# Antibody Fv designs against a Bacteroidia acyl-CoA thioesterase

Target, an acyl-CoA thioesterase or one domain of it: MMKFNHSLPVQIRFNDTDPAQHVNNSVYQEYLDLGRLAYFRKVMGRTMVFNDLSLVIASIKIDFFKPVLLSDRIRVETRITTLGNKSLEMVQQVVRAGEEEPCAVGTTVLVCFDYRHQRSEVIPERWREKINRFEGAV

Starting Fv: VH: QVQLVQSGAEVKKPGSSVKVSCKASGGLDSDVAVGWVRQAPGQGLEWMGVIFLIVNFADYPQRFQGRVTITADESTATAYMELRSLRSDDTAVYYCAREKVYITSDDYEYYWGQGTLVTVSS VL: DIQMTQSPSSLSASVGDRVTITCRASDMYGYFLNWYQHKPGEAPKLLIYSAIFLYTGVPSRFSGSGSGTDFTLTINNLQPEDFATYYCQQDIWQPPSFGGGTKVEIK

Here is the predicted structure of the unmutated complex.
């Protein structure tokens, strides 16, 4: 069982679901986006949202283990698992309130990217330090 | 369906380089990643690196840093792996593999090239 | 780097047998472990992704289980085409890494 130090409750909306009240698989990425944004705001402050340097999604893989229903209460848990030179890997899971086993698990490769010069950049040392403090040295 | 067709077998001398190509029949757009794996005779599979096309970012294991360069050309739908300063222990079958950068467990697509034998001998 | 230890390194089995292959990661947790089948002269074939999901076209006699650091590939009712080398691979920590392989041979 992976340990997560960050959690965000997420509200399921009616339009997230199909007629059987199952959350559409396409919507899970939106939940993960919310969790990822909240994670970076908590761990690095608002620098990710208000700075010109961006972490760009290079890939994302989502595995669906159990359906999520409109009536469920869910949270998104987020952790960085690898902190590379210009990239990082993040694992997130969607979990029902009161449960530990995930409904869905996502992995994301994020690349530190300079949109002005259209190239990857080394992850700033201050970000690296804050991530390591929060996750216990990745 | 996507098919990955790799360049033909090569015989190389130690100290030279090799560049293996991997052409995707369905195109090679920005929503894919192309990875490279090799297998030396009698050995297991070994990861060599990956390129993420959306950001044109290649990443390599430490043991290949400085010796390998992975690139892609979207206009020709072709990825390349170049391995420099060849040694006899680089003799192996080299495979490319292509994966979408957004993947779900109910829509998983993963394709392999047929392999390219590279023989390094004096 | 995360080391993946497979066991056994080889095994002998008969058609119809149930075989179990294990994979242990040196320092990882998660569900993101893949299983590949590899035969000489062919590209590797993905069997199981994310520990438990069967890849498209893979027979249901293959199954994966486990979490954390300990994972298992099970082949029920072994068929002649299943004699091959099997590799686990983790892809949650960079770089991705493969186990040493388990060769399944005919008894």
């Amino acid at each position: 069982m992976m340990k997560f130090n960050h959690s965000l409750p997420v509200q399921i909306r009616f339009n997230d679901t199909d007629p059987a009240q199952h959350v559409n698989n396409s919507v899970y990425q939106e939940y993960l986006d919310l969790g990822r944004l909240a994670y970076f705001r908590k761990v690095m402050g608002r620098t990710m949202v208000f700075n010109d340097l961006s972490l760009v999604i290079a890939s994302i893989k989502i595995d669906f283990f159990k359906p999520v229903l409109l009536s469920d209460r869910i949270r998104v848990e987020t952790r960085i698992t690898t902190l590379g030179n210009k990239s990082l890997e993040m694992v997130q899971q969607v979990v029902r309130a009161g449960e530990e086993e995930p409904c869905a698990v996502g992995t994301t490769v994020l690349v530190c990217f300079d949109y002005r010069h259209q190239r990857s950049e080394v992850i700033p040392e201050r970000w690296r330090e804050k991530i390591n403090r929060f996750e216990g040295a990745v | 369906q996507v098919q990955l067709v790799q360049s033909g077998a090569e015989v190389k001398k130690p100290g030279s380089s090799v560049k293996v190509s991997c052409k995707a029949s369905g195109g090679l757009d920005s929503d894919v990643a192309v990875g490279w794996v090799r297998q030396a005779p009698g050995q297991g599979l070994e990861w060599m690196g990956v390129i993420f096309l959306i950001v044109n970012f290649a990443d390599y294991p430490q043991r290949f840093q400085g010796r390998v360069t992975i690139t892609a050309d979207e206009s020709t739908a072709t990825a390349y792996m170049e391995l420099r300063s060849l040694r006899s222990d680089d003799t192996a079958v080299y495979y490319c593999a292509r994966e979408k950068v957004y993947i779900t467990s109910d829509d998983y697509e993963y394709y392999w090239g047929q392999g390219t034998l590279v023989t390094v001998s004096s | 780097d995360i080391q993946m230890t497979q066991s056994p390194s080889s095994l002998s089995a008969s058609v119809g047998d149930r075989v179990t292959i294990t994979c242990r990661a040196s320092d990882m947790y998660g569900y993101f472990l893949n299983w590949y089948q590899h035969k000489p002269g062919e590209a590797p074939k993905l069997l199981i992704y994310s520990a438990i999901f069967l890849y498209t076209g893979v027979p249901s006699r293959f199954s994966g289980s486990g979490s954390g650091t300990d994972f298992t590939l099970t082949i029920n009712n072994l068929q002649p085409e299943d004699f091959a080398t099997y590799y686990c691979q983790q892809d949650i920590w960079q770089p991705p890494s493969f186990g040493g392989g388990t060769k399944v041979e005919i008894k």

The site centres on the target strand from V56 to F64, with neighbouring strands and nearby loops. Heavy chain (HC) CDR-H3 runs along I60 to F64, and CDR-H2 covers the patch around A58 and V111. The light chain (LC) reaches F65, V91 and M2.

Binder residues carry HC or LC and are numbered sequentially along each chain; all other residues are the target's. Every structure and change in binding here is a prediction, not a measurement.

## 1. HC V101T, HC D106A and LC Q94T

After these mutations, the binder is predicted to bind more tightly than the starting Fv. HC T101, shaped much like valine, keeps the contacts with A58 and S59 and the backbone hydrogen bond to I60. LC T94 still hydrogen-bonds to E89 and adds a backbone bond to it, while HC A106 gives up a hydrogen bond to N25. No mutation can be credited alone, and all three carry forward.

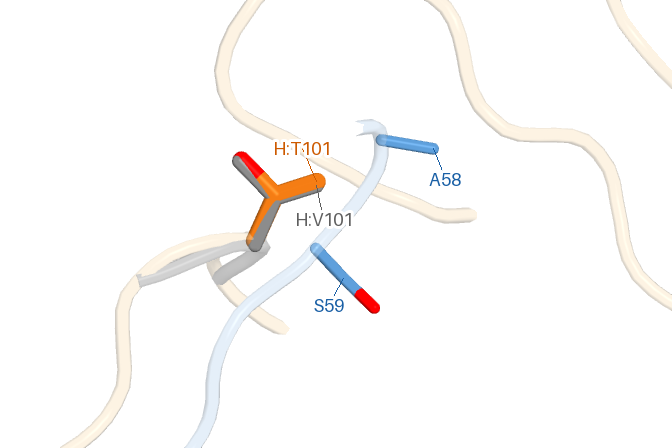
HC V101T beside A58 and S59, with the old side chain gray, the new one orange and target residues blue. Throughout, dashed lines are the polar contacts of just the one model drawn; the description keeps to bonds found in a majority of the models.

## 2. HC S105V and LC W93H

Next to the running best, this variant is predicted to bind about equally well. HC V105 loses serine's hydrogen bonds to the I62 and F64 backbone. LC H93 stays against T81 and trades contacts with M2 and E89 for a hydrogen bond to T82. Losses and gains may cancel, and neither mutation is kept.

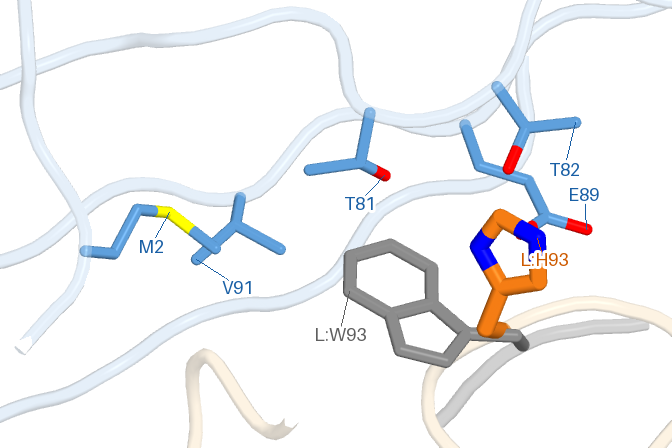
LC W93H with M2, T81, T82, E89 and V91.

## 3. LC I92L

This mutation is likely beneficial for binding, relative to the running best. Isoleucine rests against T107, whereas leucine only grazes M2, E89 and V91. Such light contacts do not explain the gain, though moving the branch away from the backbone may suit the loop. The mutation carries forward.

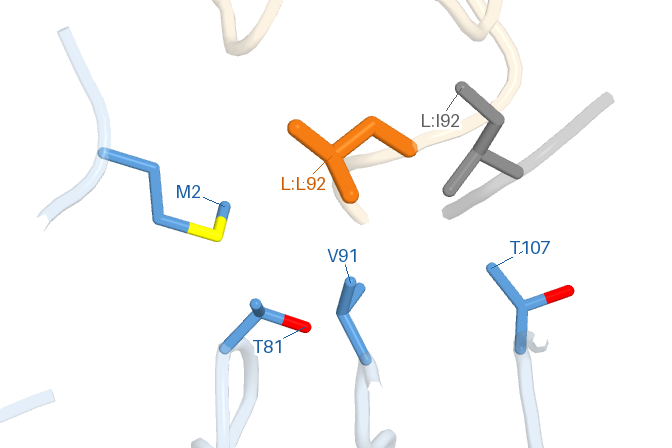
LC I92L with M2, T81, V91 and T107.

## 4. LC Y29G and LC L92Y

Our model estimates that this pair diminishes binding. LC Y29 lies against M2 and V91 and hydrogen-bonds to Q93, and glycine keeps none of this. LC Y92 covers M2, T81 and V91, but apparently cannot make up for the missing ring. Both are dropped.

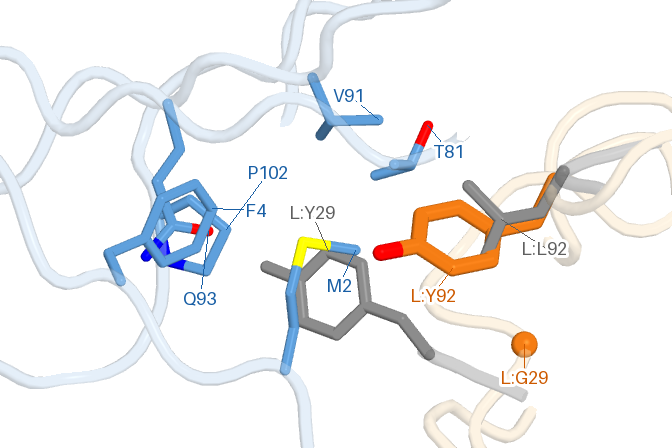
LC L92Y and LC Y29G with M2, F4, T81, V91 and Q93.

## 5. HC T101F

After this mutation, the binder is expected to bind much more loosely. Phenylalanine touches S59 but loses A58 and the backbone hydrogen bond to I60, and HC Y102 comes off Q29. The ring seems too bulky for a position where valine and threonine let the two backbones meet. Threonine stays.

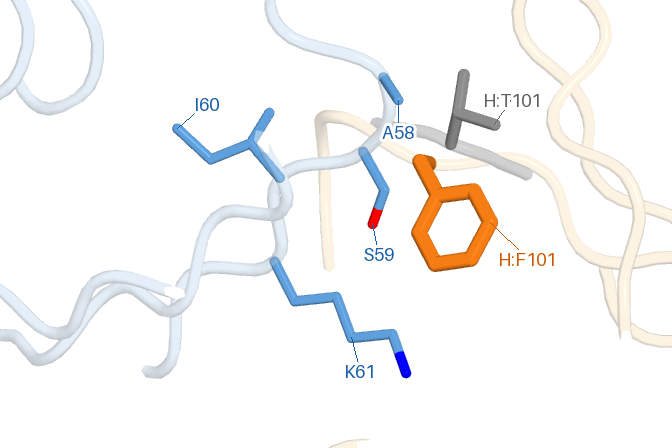
HC T101F with A58, S59, I60 and K61.

## 6. LC L92M

Compared with the running best, this variant is expected to bind about as well. Methionine sits more fully against M2 and V91, and LC Y29 picks up M1. The extra contact brings no clear benefit, suggesting that either hydrophobic side chain serves here. Leucine stays.

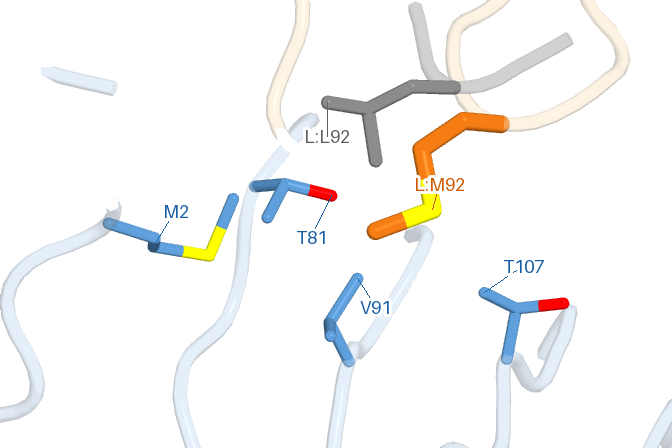
LC L92M with M2, T81, V91 and T107.

## 7. HC Y102P and LC T94Y

Together, these mutations are likely very detrimental to binding. In the running best, HC Y102 contacts Q29, I60 and I62, and LC T94 hydrogen-bonds to E89. The variant cannot be placed reliably on the target, so its contacts are unknown. Proline may distort the strand-pairing stretch of CDR-H3, or tyrosine may crowd E89. Neither is kept.

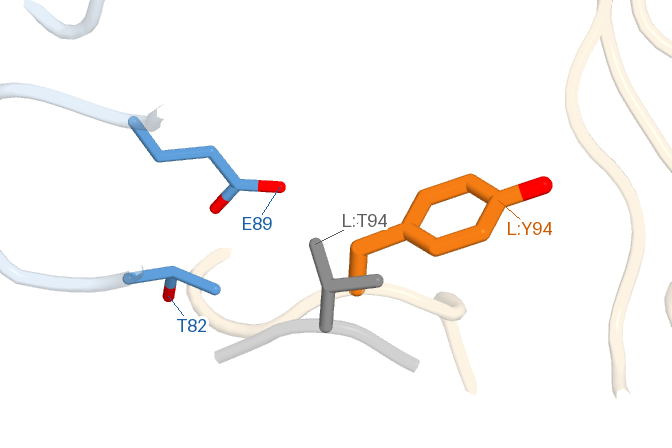
LC T94Y with T82 and E89.

## 8. HC Y108E

Our model estimates that this mutation sharply diminishes binding. Tyrosine only brushes K61, but glutamate puts a negative charge near D63. HC S105 also loses its hydrogen bond to the F64 backbone, and HC T101 leaves A58. Charge repulsion plausibly unsettles the loop, and the mutation is dropped.

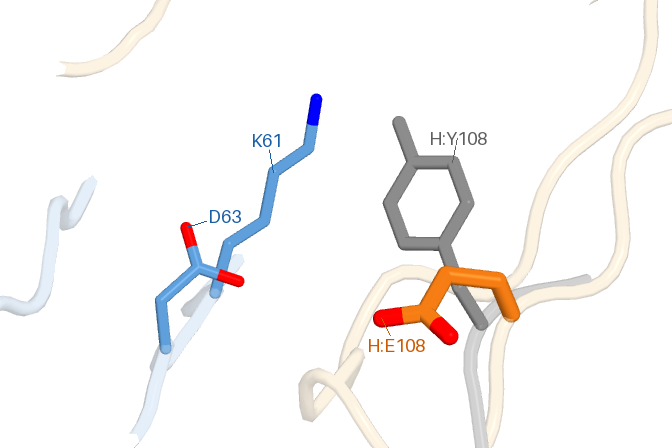
HC Y108E with K61 and D63.

## 9. HC I103S

With this mutation, the binder is predicted to bind more tightly. Serine keeps the backbone hydrogen bonds to I60 and I62 while giving up isoleucine's contact with K61, and HC Y102 loses touch with I62. The backbone appears to do the work here. A small polar residue may suit the charged K61 better, although no new contact accounts for the gain. It carries forward.

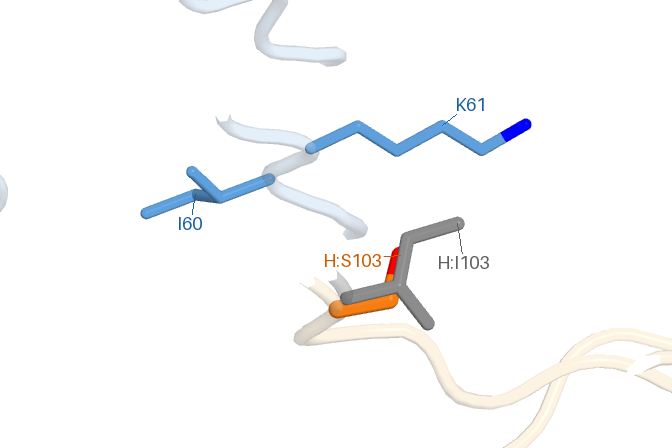
HC I103S with I60 and K61.

## 10. LC G30E

Next to the running best, this variant is predicted to bind worse. Neither residue touches the target consistently, but LC Y29 loses F4 while LC Y31 gains P102. Any effect is probably indirect, through the shape of CDR-L1. Glycine stays.

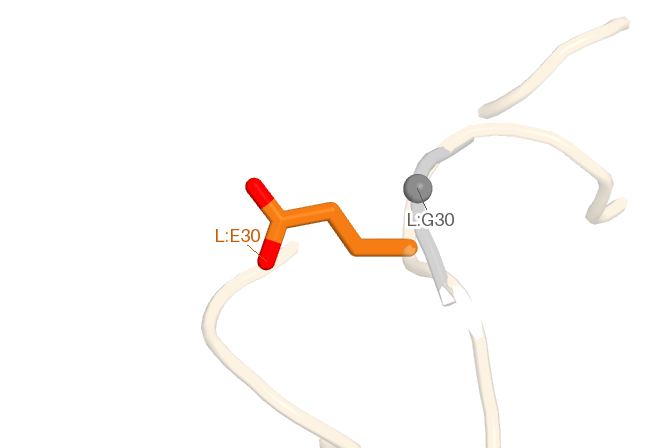
LC G30E, with no target residue close enough to be drawn.

## 11. HC N56D and LC W93K

This pair is likely beneficial for binding. HC position 56 has no lasting target contact before or after. Tryptophan at LC 93 lies against M2 and T81, whereas lysine only skims T81, T82 and E89. LC T94 regains its backbone bond to E89, and LC Y29 loses F4 and Q93. A positive charge near E89 could help, but no salt bridge appears and the cause is unclear. Both carry forward.

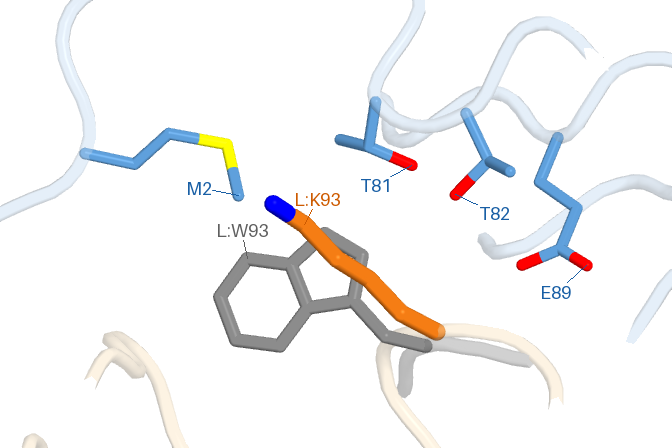
LC W93K with M2, T81, T82 and E89.

## 12. HC D31E, HC Y110Q, LC G30E and LC F32S

Our model estimates that this set boosts binding. The first three positions stay clear of the target. LC F32S removes a ring from V91, V105 and T107, while LC Y29 gains F4, V91 and a hydrogen bond to Q93. The smaller residue may let the tyrosine settle in, though no variant isolates this. All four carry forward, including LC G30E, which was unfavourable alone in design 10.

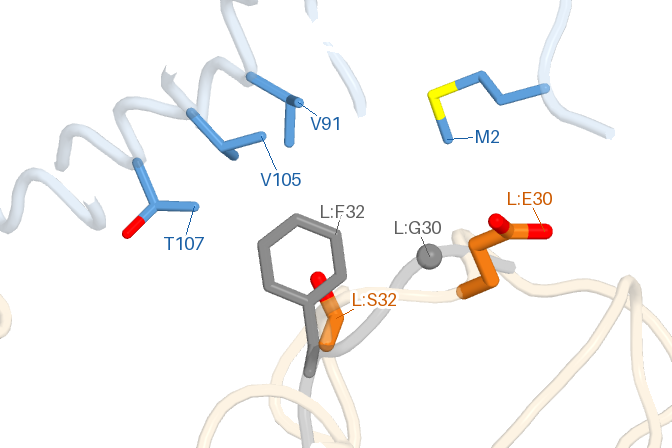
LC F32S and LC G30E with M2, V91, V105 and T107.

## 13. HC S105R, LC Y29F and LC F53W

After these mutations, the binder is expected to bind far more loosely. HC R105 loses the hydrogen bonds to the I62 and F64 backbone. LC F29 lacks the hydroxyl for Q93 and also leaves M2, F4, V91 and V105. LC W53 keeps F65 but loses D63. A salt bridge from LC D91 to K61 apparently cannot offset these losses, and all three are dropped.

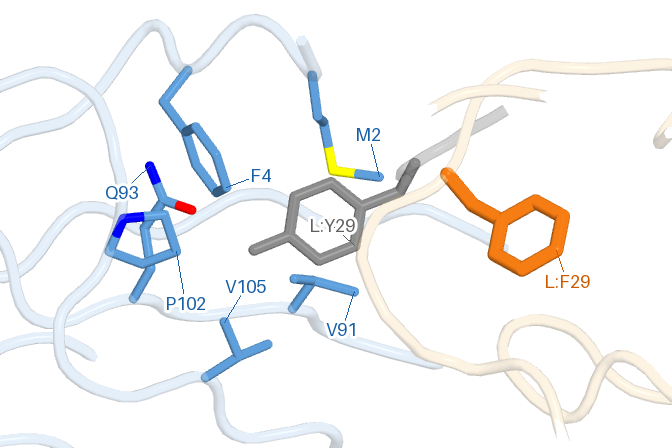
LC Y29F with M2, F4, V91, Q93 and V105.

## 14. HC I54L and LC F53L

Against the running best, this variant is predicted to bind about equally well. HC L54 slips from A58 to a glancing contact with I57, while HC V55 shifts from V56 to A58. LC L53 keeps phenylalanine's contacts with D63 and F65, so a ring seems optional there. Neither mutation is kept.

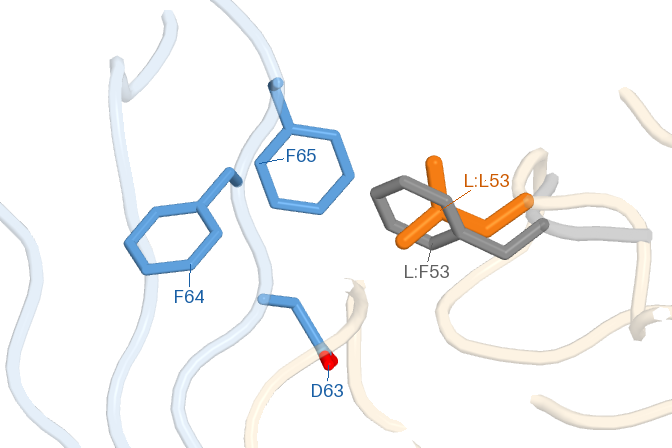
LC F53L with D63, F64 and F65.

## 15. HC F52N

This mutation is likely highly detrimental to binding. Phenylalanine covers A58, S59 and V109, and with asparagine no dependable binding position emerges. A short polar side chain probably cannot cover this largely hydrophobic patch. Phenylalanine stays.

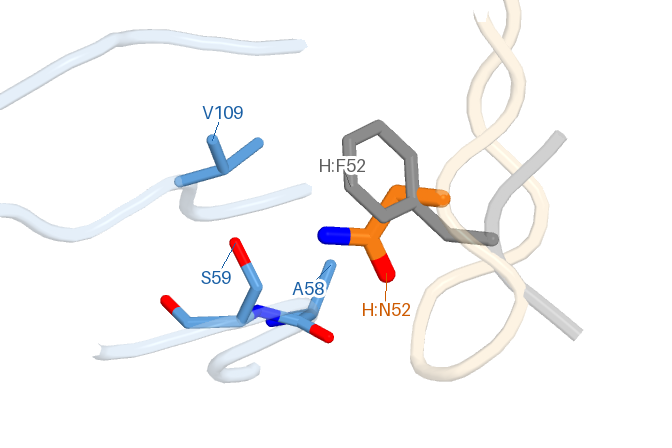
HC F52N, laid onto the earlier design's pose, with A58, S59 and V109.

## 16. HC S105Y, LC Y49K, LC F53M and LC K93S

Our model estimates that this set diminishes binding. HC Y105 keeps the backbone bond to I62 but loses D63 and the bond to F64. LC M53 retains only F65, and LC S93 moves from T81 to T82. The framework residue LC K49 trades contact with K61 for a salt bridge to D63, and HC E99 forms one to K61. These exposed charge pairs may not repay the lost fit, and none of the mutations is kept.

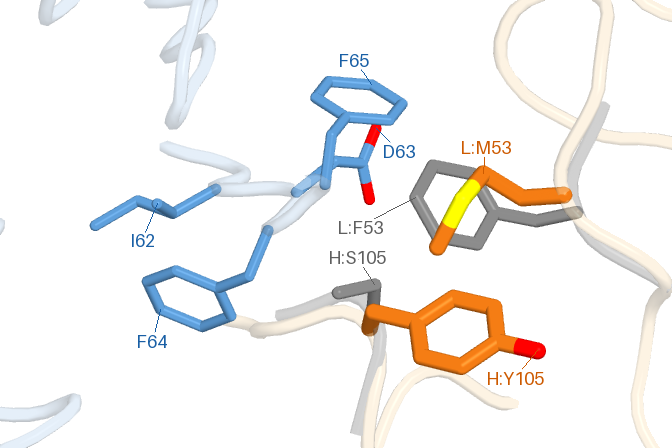
HC S105Y and LC F53M with I62, D63, F64 and F65.

## The final design

Design 12 is the best overall and is predicted to bind far better than the starting Fv, with a confidently modelled interface. It carries HC D31E, N56D, V101T, I103S, D106A and Y110Q, and LC G30E, F32S, I92L, W93K and Q94T.

Final sequence: VH: QVQLVQSGAEVKKPGSSVKVSCKASGGLDSEVAVGWVRQAPGQGLEWMGVIFLIVDFADYPQRFQGRVTITADESTATAYMELRSLRSDDTAVYYCAREKTYSTSADYEQYWGQGTLVTVSS VL: DIQMTQSPSSLSASVGDRVTITCRASDMYEYSLNWYQHKPGEAPKLLIYSAIFLYTGVPSRFSGSGSGTDFTLTINNLQPEDFATYYCQQDLKTPPSFGGGTKVEIK

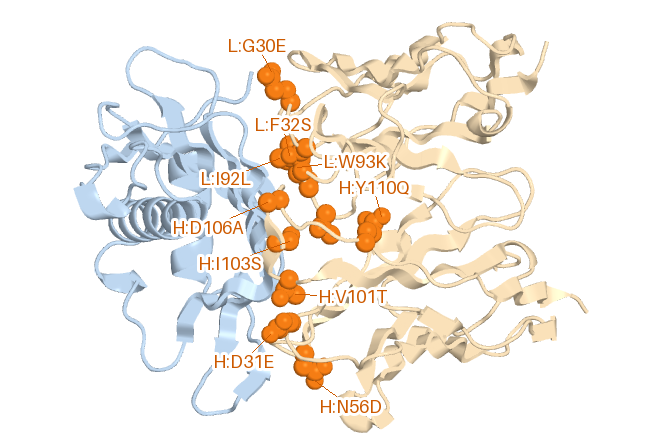
The final complex, with the target pale blue, the binder pale orange and side chains that differ from the start as orange spheres.

## What the target wants

The predictions favor a CDR-H3 that pairs backbone to backbone with I60 and I62, using compact residues at HC 101 and 103. HC Y102 reaches Q29 beside this pairing. Serine at HC 105 bonds to the F64 backbone, though one valine-containing variant holds level without that bond.

They also favor hydrophobic cover on either side: HC F52 over A58 and V109, and LC Y29 among M2, F4 and V91, with its hydroxyl toward Q93. HC V55 and HC F57 cover V111 but were never varied. Leucine or methionine suits LC 92, phenylalanine or apparently leucine suits LC 53, and LC T94 supplies hydrogen bonds to E89.

The predictions argue against a bulky ring at HC 101, a small polar residue at HC 52 and a negative charge at HC 108 near D63. Replacing LC Y29, putting arginine or tyrosine at HC 105, and combining HC Y102P with LC T94Y also look risky, though these were tried only in groups. More contact is not reliably better, as several favoured designs give up a large hydrophobic side chain while preserving the backbone pairing.